# A nanobody against an inhibitor of growth protein domain, swap by swap

The target was an inhibitor of growth protein N-terminal histone-binding domain-containing protein from Neoptera, possibly represented by a single domain.

Target sequence: MTSPLYLEQYLDSLEHLPTELQRNFTLMRELDSRAQVLMKTIDAQADEYLRNQKNFTPEQTKEQLEKIQNLFNKAKEYGDDKVQLAIQTYELVDKHIRRLDSDLARFESEIQDKAASSRNQEETQVGKS

Starting nanobody (VHH) sequence: QVQLQESGGGLVQAGGSLRLSCAASGSISDFAIMGWYRQAPGKQRELVAHSASSGTTDYADSVKGRFTISRDNAKNTVYLQMNSLKPEDTAVYYCNAGSLLRGAKPVDYWGQGTQVTVSS

Structure prediction before any mutation:
Amino acid sequence: MTSPLYLEQYLDSLEHLPTELQRNFTLMRELDSRAQVLMKTIDAQADEYLRNQKNFTPEQTKEQLEKIQNLFNKAKEYGDDKVQLAIQTYELVDKHIRRLDSDLARFESEIQDKAASSRNQEETQVGKS
Amino acid sequence: QVQLQESGGGLVQAGGSLRLSCAASGSISDFAIMGWYRQAPGKQRELVAHSASSGTTDYADSVKGRFTISRDNAKNTVYLQMNSLKPEDTAVYYCNAGSLLRGAKPVDYWGQGTQVTVSS
Repeated sequence: MTSPLYLEQYLDSLEHLPTELQRNFTLMRELDSRAQVLMKTIDAQADEYLRNQKNFTPEQTKEQLEKIQNLFNKAKEYGDDKVQLAIQTYELVDKHIRRLDSDLARFESEIQDKAASSRNQEETQVGKS
Repeated sequence: QVQLQESGGGLVQAGGSLRLSCAASGSISDFAIMGWYRQAPGKQRELVAHSASSGTTDYADSVKGRFTISRDNAKNTVYLQMNSLKPEDTAVYYCNAGSLLRGAKPVDYWGQGTQVTVSS
């Protein structure tokens, strides 16, 4: 009474799924942390700009606003990376679900084939005897 | 381009302790996650512990309370303090580091492994 090898292999791969999920969630949390640090930097540079804007030339104003904009862009990049990592995490779970569906369909087909073969063998034996 | 060098493995009696170290060298110095995996003969590689650069740590249930991961971000080095060692901890221990590059997938680097053998 042993299960098919491919089902045992699926169960083995499932043992590692919680670890892969945990790692991905930890990486998402790291991206959040990095974005939060950038937002604090942006706040500090925005405060400095507002305190000193009266003394800035138009060129200095442009440079300061470009620095702040570049920090916003980097924070958005961390956000975009987090979305991509979330999509990959969903696809990882979906892959395991799809493999389970495939393995169960294969198992059901193999059971039906064995039942049909046993029926045919019984019919053949009755016809001979 | 990135090399991970493990050290600190060896032979120890059950109940003993070992401290593993892994230093990353090369062109990448910003690793979002570093950690340890292990592989016993005939078994699949399994997570032991990992540590994010922000300080978050996670452990396999089999080592909680006995193992402690720590890291020095300035040296790109991760440590694994292994206490109350059991024969079932016998395995090759691999260092792992993940770099977050812009894109869909983190880039993973692996060390060559260090043998830990726990005798009864």

The site was a helical surface on which the target's Leu27 and Leu31 lay among polar and charged residues. The binder's Ile33 and Leu100 covered this nonpolar patch. Around it, binder Asp30 and Asp108 formed salt bridges with target Arg34 and Arg23, respectively, and CDR2 hydrogen-bonded to target Gln22, Thr26 and Glu30. Binder Arg102 reached the target's acidic cluster of Glu77, Asp80 and Asp81.

All structures and outcomes here were computed rather than measured, and real binding may differ. Each step was built on and compared with the best design so far, called the reference. Numbering is sequential along each chain and follows no antibody scheme.

## Step 1: S29F

The S29F variant was predicted to bind far less strongly than the starting design. Binder Ser29, in CDR1, had no lasting contact with the target, and with phenylalanine there the complex could not be modelled reliably. The large ring may have disturbed the loop, but the contacts offered no explanation.

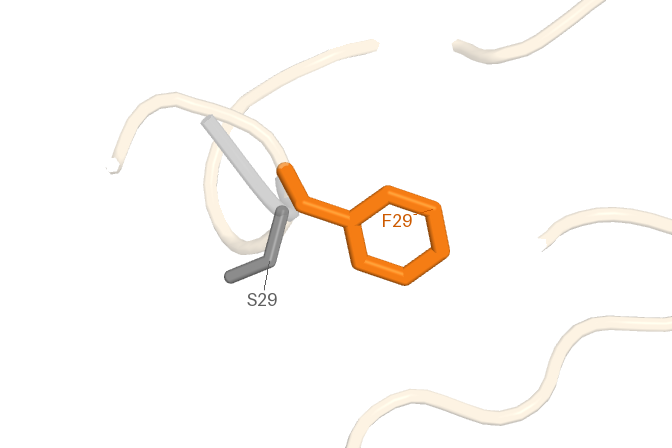
The S29F swap, with the old side chain gray and the new one orange; target residues, blue in close-ups, are too distant to appear here. The close-ups each come from a single predicted structure, whose polar contacts are dashed; the discussion ignores those that don't recur across predictions.

## Step 2: F31E and P106K

With F31E and P106K, the binder's predicted affinity fell. Its Phe31, in CDR1, had grazed target Arg34, and its Pro106, in CDR3, had grazed target Leu27 and Gln88. The variant had no dependable placement on the target, so it was unclear whether the new charges found partners.

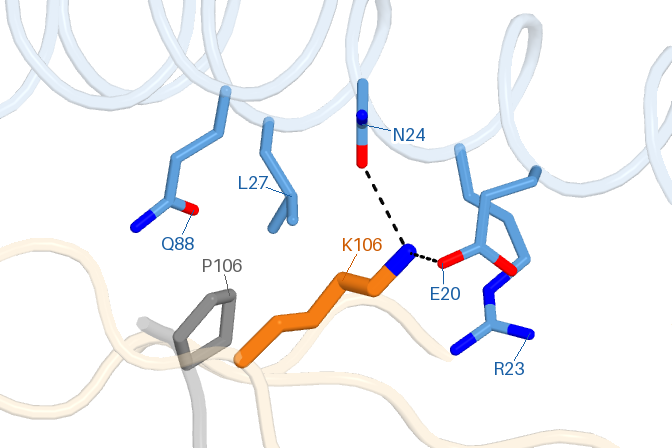
The P106K swap beside target Glu20, Arg23, Asn24, Leu27 and Gln88.

## Step 3: H50G

The computed verdict on H50G was that it was detrimental. Binder His50, in CDR2, had rested against target Arg23. Glycine removes the side chain and loosens the backbone, either of which might explain why no convincing complex emerged.

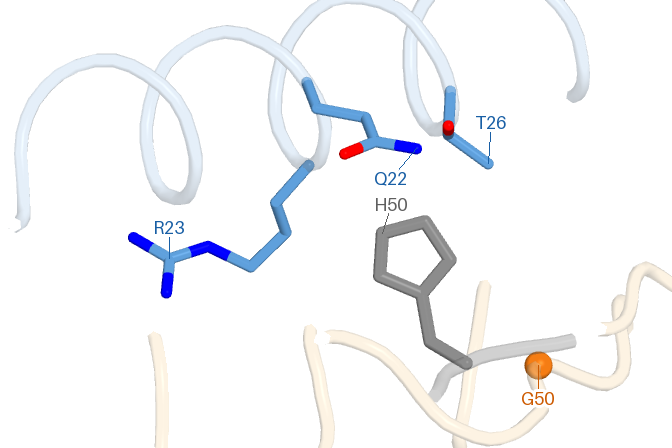
The H50G swap beside target Gln22, Arg23 and Thr26.

## Step 4: D30S and G98R

Next to the reference, the variant with D30S and G98R was expected to bind worse. The CDR1 swap removed the charge that had paired with target Arg34. The CDR3 swap put a positive side chain where glycine had lightly met target Arg23, possibly causing repulsion. The binding geometry was uncertain, and neither swap could be blamed alone.

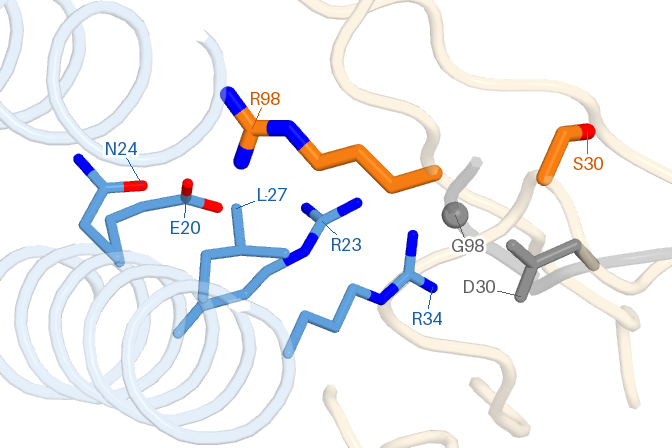
The G98R and D30S swaps with target Glu20, Arg23, Asn24, Leu27 and Arg34.

## Step 5: T56S

For T56S, the prediction in short was little or no change. Threonine and serine both merely brushed target Arg29 from CDR2, suggesting that the lost methyl group mattered little. Elsewhere, binder Ala104 gained contact with target Gln84, while binder Asp58 let go of target Gln22. The swap was not kept.

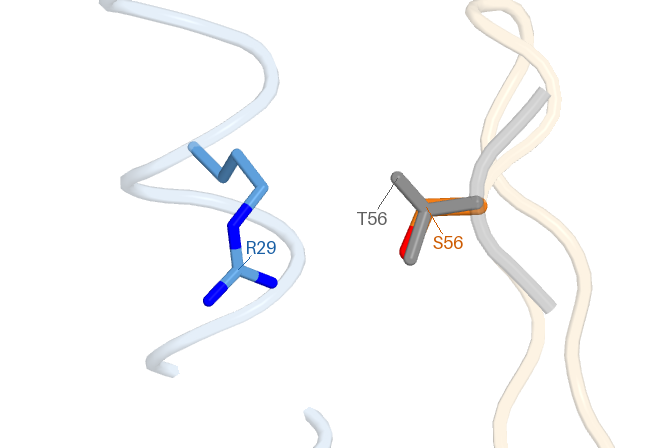
The T56S swap beside target Arg29.

## Step 6: I33V and R102S

The variant with I33V and R102S was predicted to bind less strongly. Binder Ile33, in CDR1, had lain against target Arg23, Thr26 and Leu27, and valine shortened it. In CDR3, serine could not reproduce the salt bridges from binder Arg102 to the acidic cluster. Lost charge pairing was a plausible cause, but the swaps came together and gave no trustworthy structure.

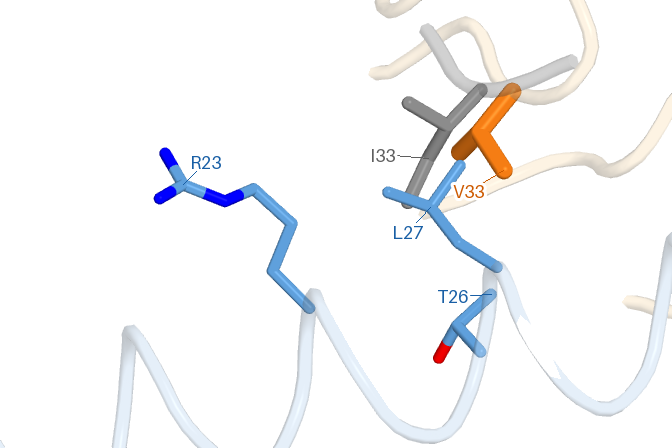
The I33V swap beside target Arg23, Thr26 and Leu27.

## Step 7: H50R and L100N

When the binder was modified by H50R and L100N, its computed affinity dropped. The first swap introduced a positive charge where histidine had touched target Arg23. The second put a polar amide where CDR3 had covered target Leu27 and Leu31. Both looked chemically mismatched, although the new contacts could not be established.

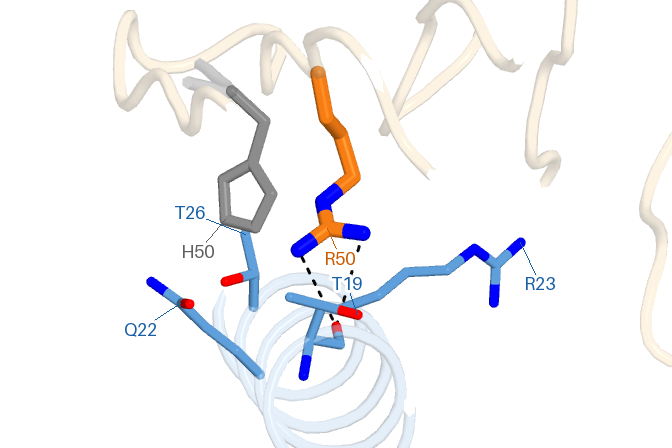
The H50R swap beside target Thr19, Gln22, Arg23 and Thr26.

## Step 8: A32Y

The A32Y swap was judged about neutral for predicted binding. In CDR1, alanine had only skimmed the surface, whereas tyrosine lay against target Leu27, Glu30, Leu31 and Arg34. Binder Asp58 also gained a salt bridge to target Arg29, but binder Leu47 and His50 lost their packing against target Thr19 and Arg23, respectively. Gains and losses may have cancelled, and the swap was set aside.

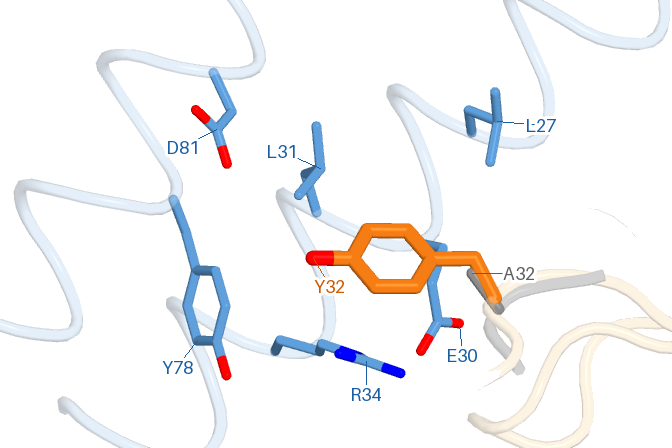
The A32Y swap with target Leu27, Glu30, Leu31, Arg34, Tyr78 and Asp81.

## Step 9: I33M and D58E

Compared with the reference, still the starting design, the variant with I33M and D58E was modelled as binding worse. Flexible methionine replaced the branched CDR1 side chain over target Leu27. Glutamate lengthened the CDR2 acid that had hydrogen-bonded to target Gln22 and Thr26. Either could have spoiled the local fit, but the complex was too uncertain to tell.

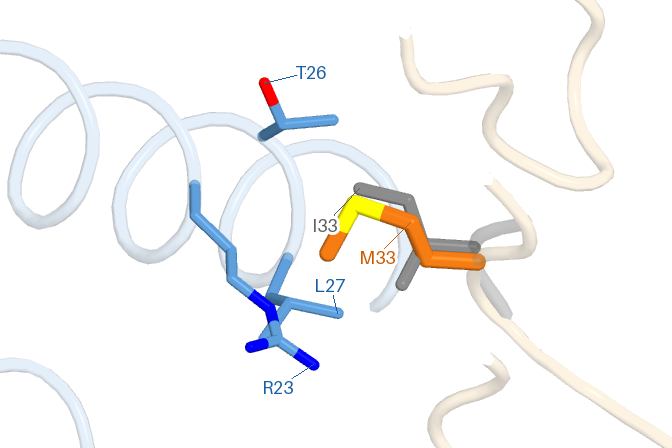
The I33M swap beside target Arg23, Thr26 and Leu27.

## Step 10: G98L

For G98L, the prediction in brief was far better binding. Where glycine in CDR3 had hardly reached target Arg23, leucine settled against both that residue and target Leu27. It probably filled a gap, covering the nonpolar patch and the hydrocarbon stem of the arginine, and it may also have steadied the loop.

Further along CDR3, Arg102 gained packing against target Asp81, and binder Ala104 against target Gln84 and Leu85, although binder Ile33 drew away from target Arg23. This variant became the reference.

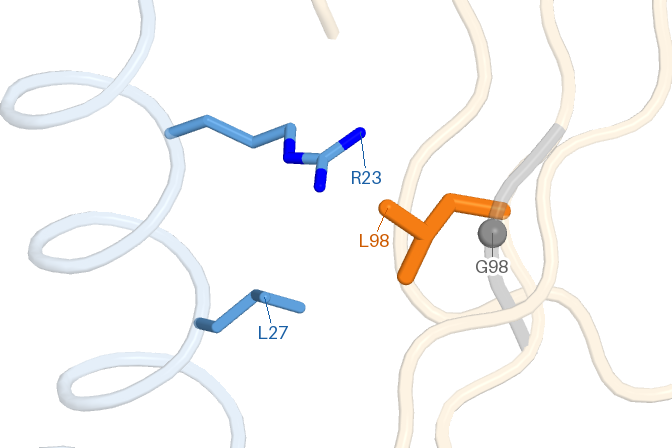
The G98L swap beside target Arg23 and Leu27.

## Step 11: V107L

The V107L variant was expected to bind far less strongly than the new reference. Neither side chain at this CDR3 position made lasting contact with the target, so the effect was presumably indirect. Binder Pro106 gained contact with target Leu27, but binder Arg102 lost its packing against target Glu77 and Asp81 and its salt bridge to the latter. This suggested a shifted loop, and valine was retained.

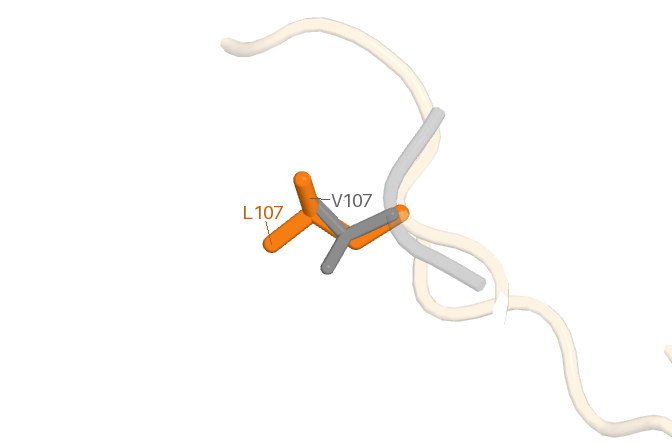
The V107L swap, with no target residue near enough to be drawn.

## Step 12: F31E and P106K

When F31E and P106K were made again, now alongside Leu98, the binder's predicted affinity rose. Binder Glu31 engaged target Arg34 through a salt bridge, a backbone hydrogen bond and packing, while binder Asp30 gave up its own bridge to that arginine. Binder Lys106 paired with target Glu20, hydrogen-bonded to target Asn24 and lay against target Leu27. In the binder's framework, Tyr37 gained a hydrogen bond to target Arg23.

Both swaps joined the reference, their separate contributions unknown. Only G98L distinguished this variant from the unfavorable one in step 2, so the leucine may have seated the binder well enough for the charges to meet their partners.

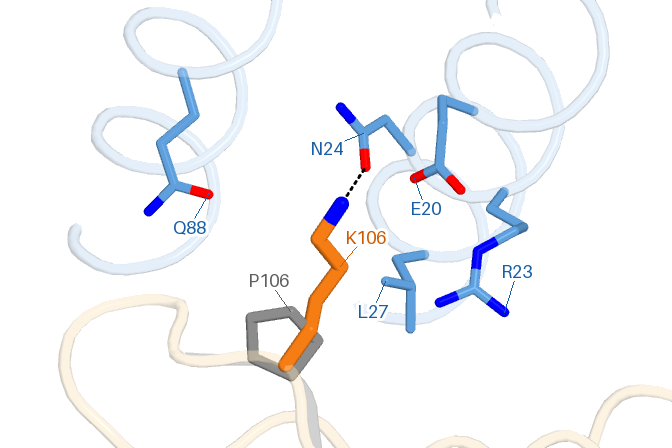
The P106K swap with target Glu20, Arg23, Asn24, Leu27 and Gln88.

## Step 13: S53R and A104Q

The computed verdict on S53R with A104Q was strongly unfavorable. Binder Ala104, in CDR3, had nestled against target Gln84 and Leu85, with a backbone hydrogen bond to target Gln88. Glutamine kept none of this, perhaps because it was too large. In CDR2, arginine only brushed target Glu30, much as serine had. Binder Glu31 also lost its hold on target Arg34, suggesting a wider displacement that either swap could have caused.

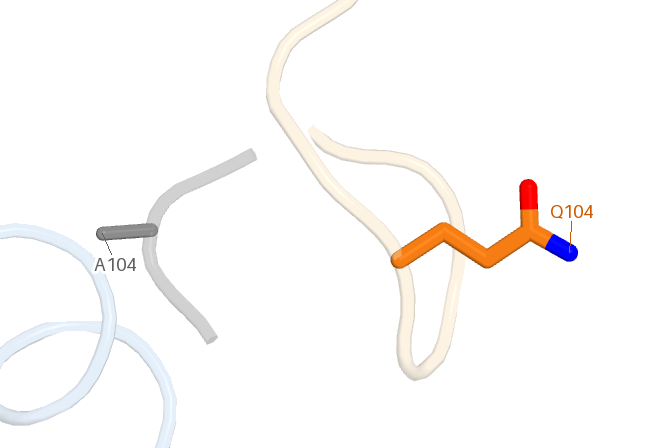
The A104Q swap, with the old binder laid onto the new pose and no target residue near enough to be drawn.

## Step 14: I33T

Next to the reference, the I33T variant was predicted to bind about equally well. Isoleucine in CDR1 had pressed against target Thr26 and Leu27, whereas the smaller, more polar threonine scarcely reached them. That packing seemed dispensable here, perhaps because binder Leu98 and Leu100 also covered target Leu27. The reference kept isoleucine.

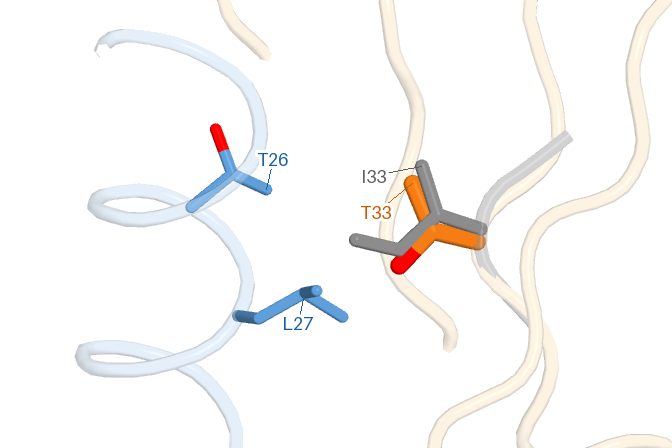
The I33T swap beside target Thr26 and Leu27.

## Step 15: A52P and L98I

For A52P with L98I, the forecast was weaker binding. Proline in CDR2 still met target Glu30, and isoleucine in CDR3 still met target Arg23 and Leu27, so the direct contacts did not explain the decline. However, target Thr26 lost its packing with binder Ile33 and its hydrogen bond with binder His50. A stiffer backbone or altered branching may have nudged these neighbors.

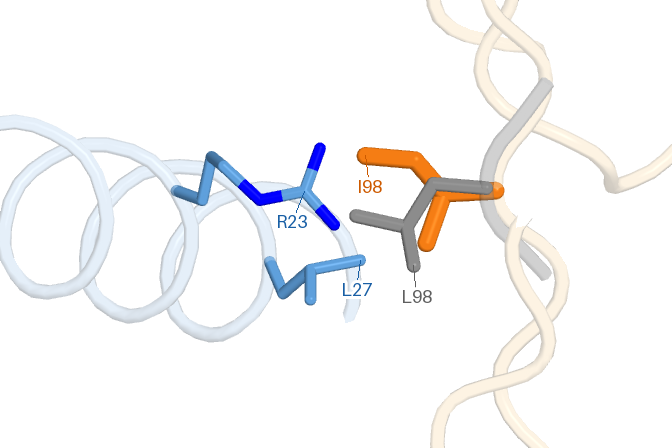
The L98I swap beside target Arg23 and Leu27.

## Step 16: S54D and R102V

The variant with S54D and R102V was computed to bind far less strongly. Binder Ser54, in CDR2, had hydrogen-bonded to target Glu30. Aspartate bonded to target Ser33 instead and brought a like charge close to that glutamate. In CDR3, valine surrendered the arginine's packing and salt bridges with target Glu77 and Asp81. Repulsion and lost attraction could both have contributed, and neither swap was kept.

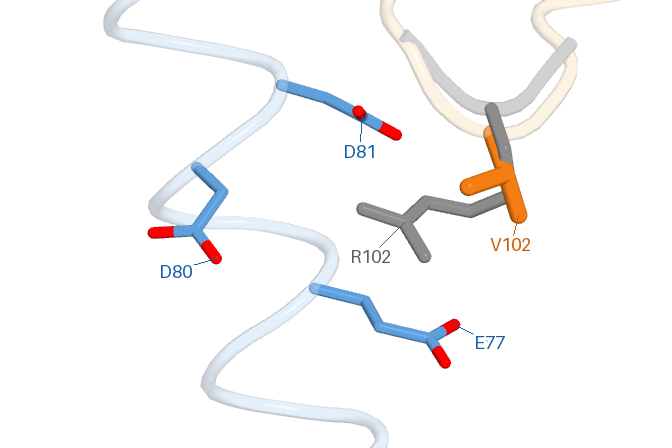
The R102V swap beside target Glu77, Asp80 and Asp81.

## The final design and what the target favored

The best design carried G98L, F31E and P106K. It was predicted to bind far better than the start, with moderate confidence in its modelled interface.

Final sequence: QVQLQESGGGLVQAGGSLRLSCAASGSISDEAIMGWYRQAPGKQRELVAHSASSGTTDYADSVKGRFTISRDNAKNTVYLQMNSLKPEDTAVYYCNALSLLRGAKKVDYWGQGTQVTVSS

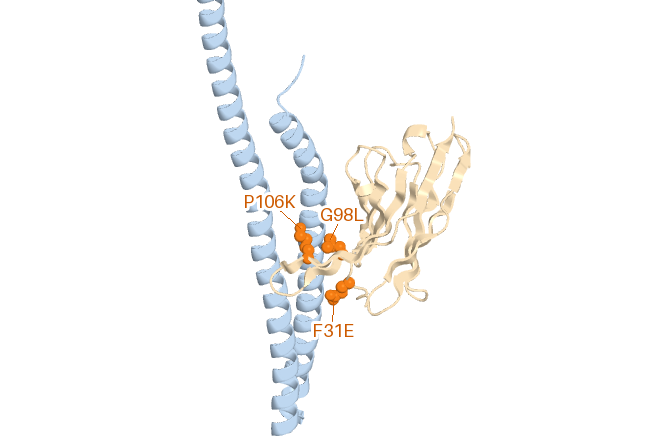
The whole final complex, with the target pale blue, the binder pale orange and side chains that differ from the start as orange spheres.

The predictions favored a nonpolar center, with leucines at binder positions 98 and 100 covering the target's Arg23, Leu27 and Leu31. Binder Leu98 had the clearest support, since it alone brought a large gain. Around that center they favored complementary charges: binder Glu31 and Asp108 facing target Arg34 and Arg23, binder Lys106 facing target Glu20, and binder Arg102 facing target Glu77 and Asp81. The binder's Glu31 and Lys106 helped as a pair, and only once Leu98 was present.

The favored binder also kept hydrogen-bonding side chains at positions 50, 54 and 58, a small one at 104, and its original Ser29 and Val107, where larger residues were costly despite lacking steady target contact in the reference. Positions 32, 33 and 56 each tolerated a swap without benefit. On the less certain evidence of paired swaps, the predictions argued against bringing like charges near target Arg23 or Glu30, making binder position 100 polar, or taking the positive charge from binder position 102.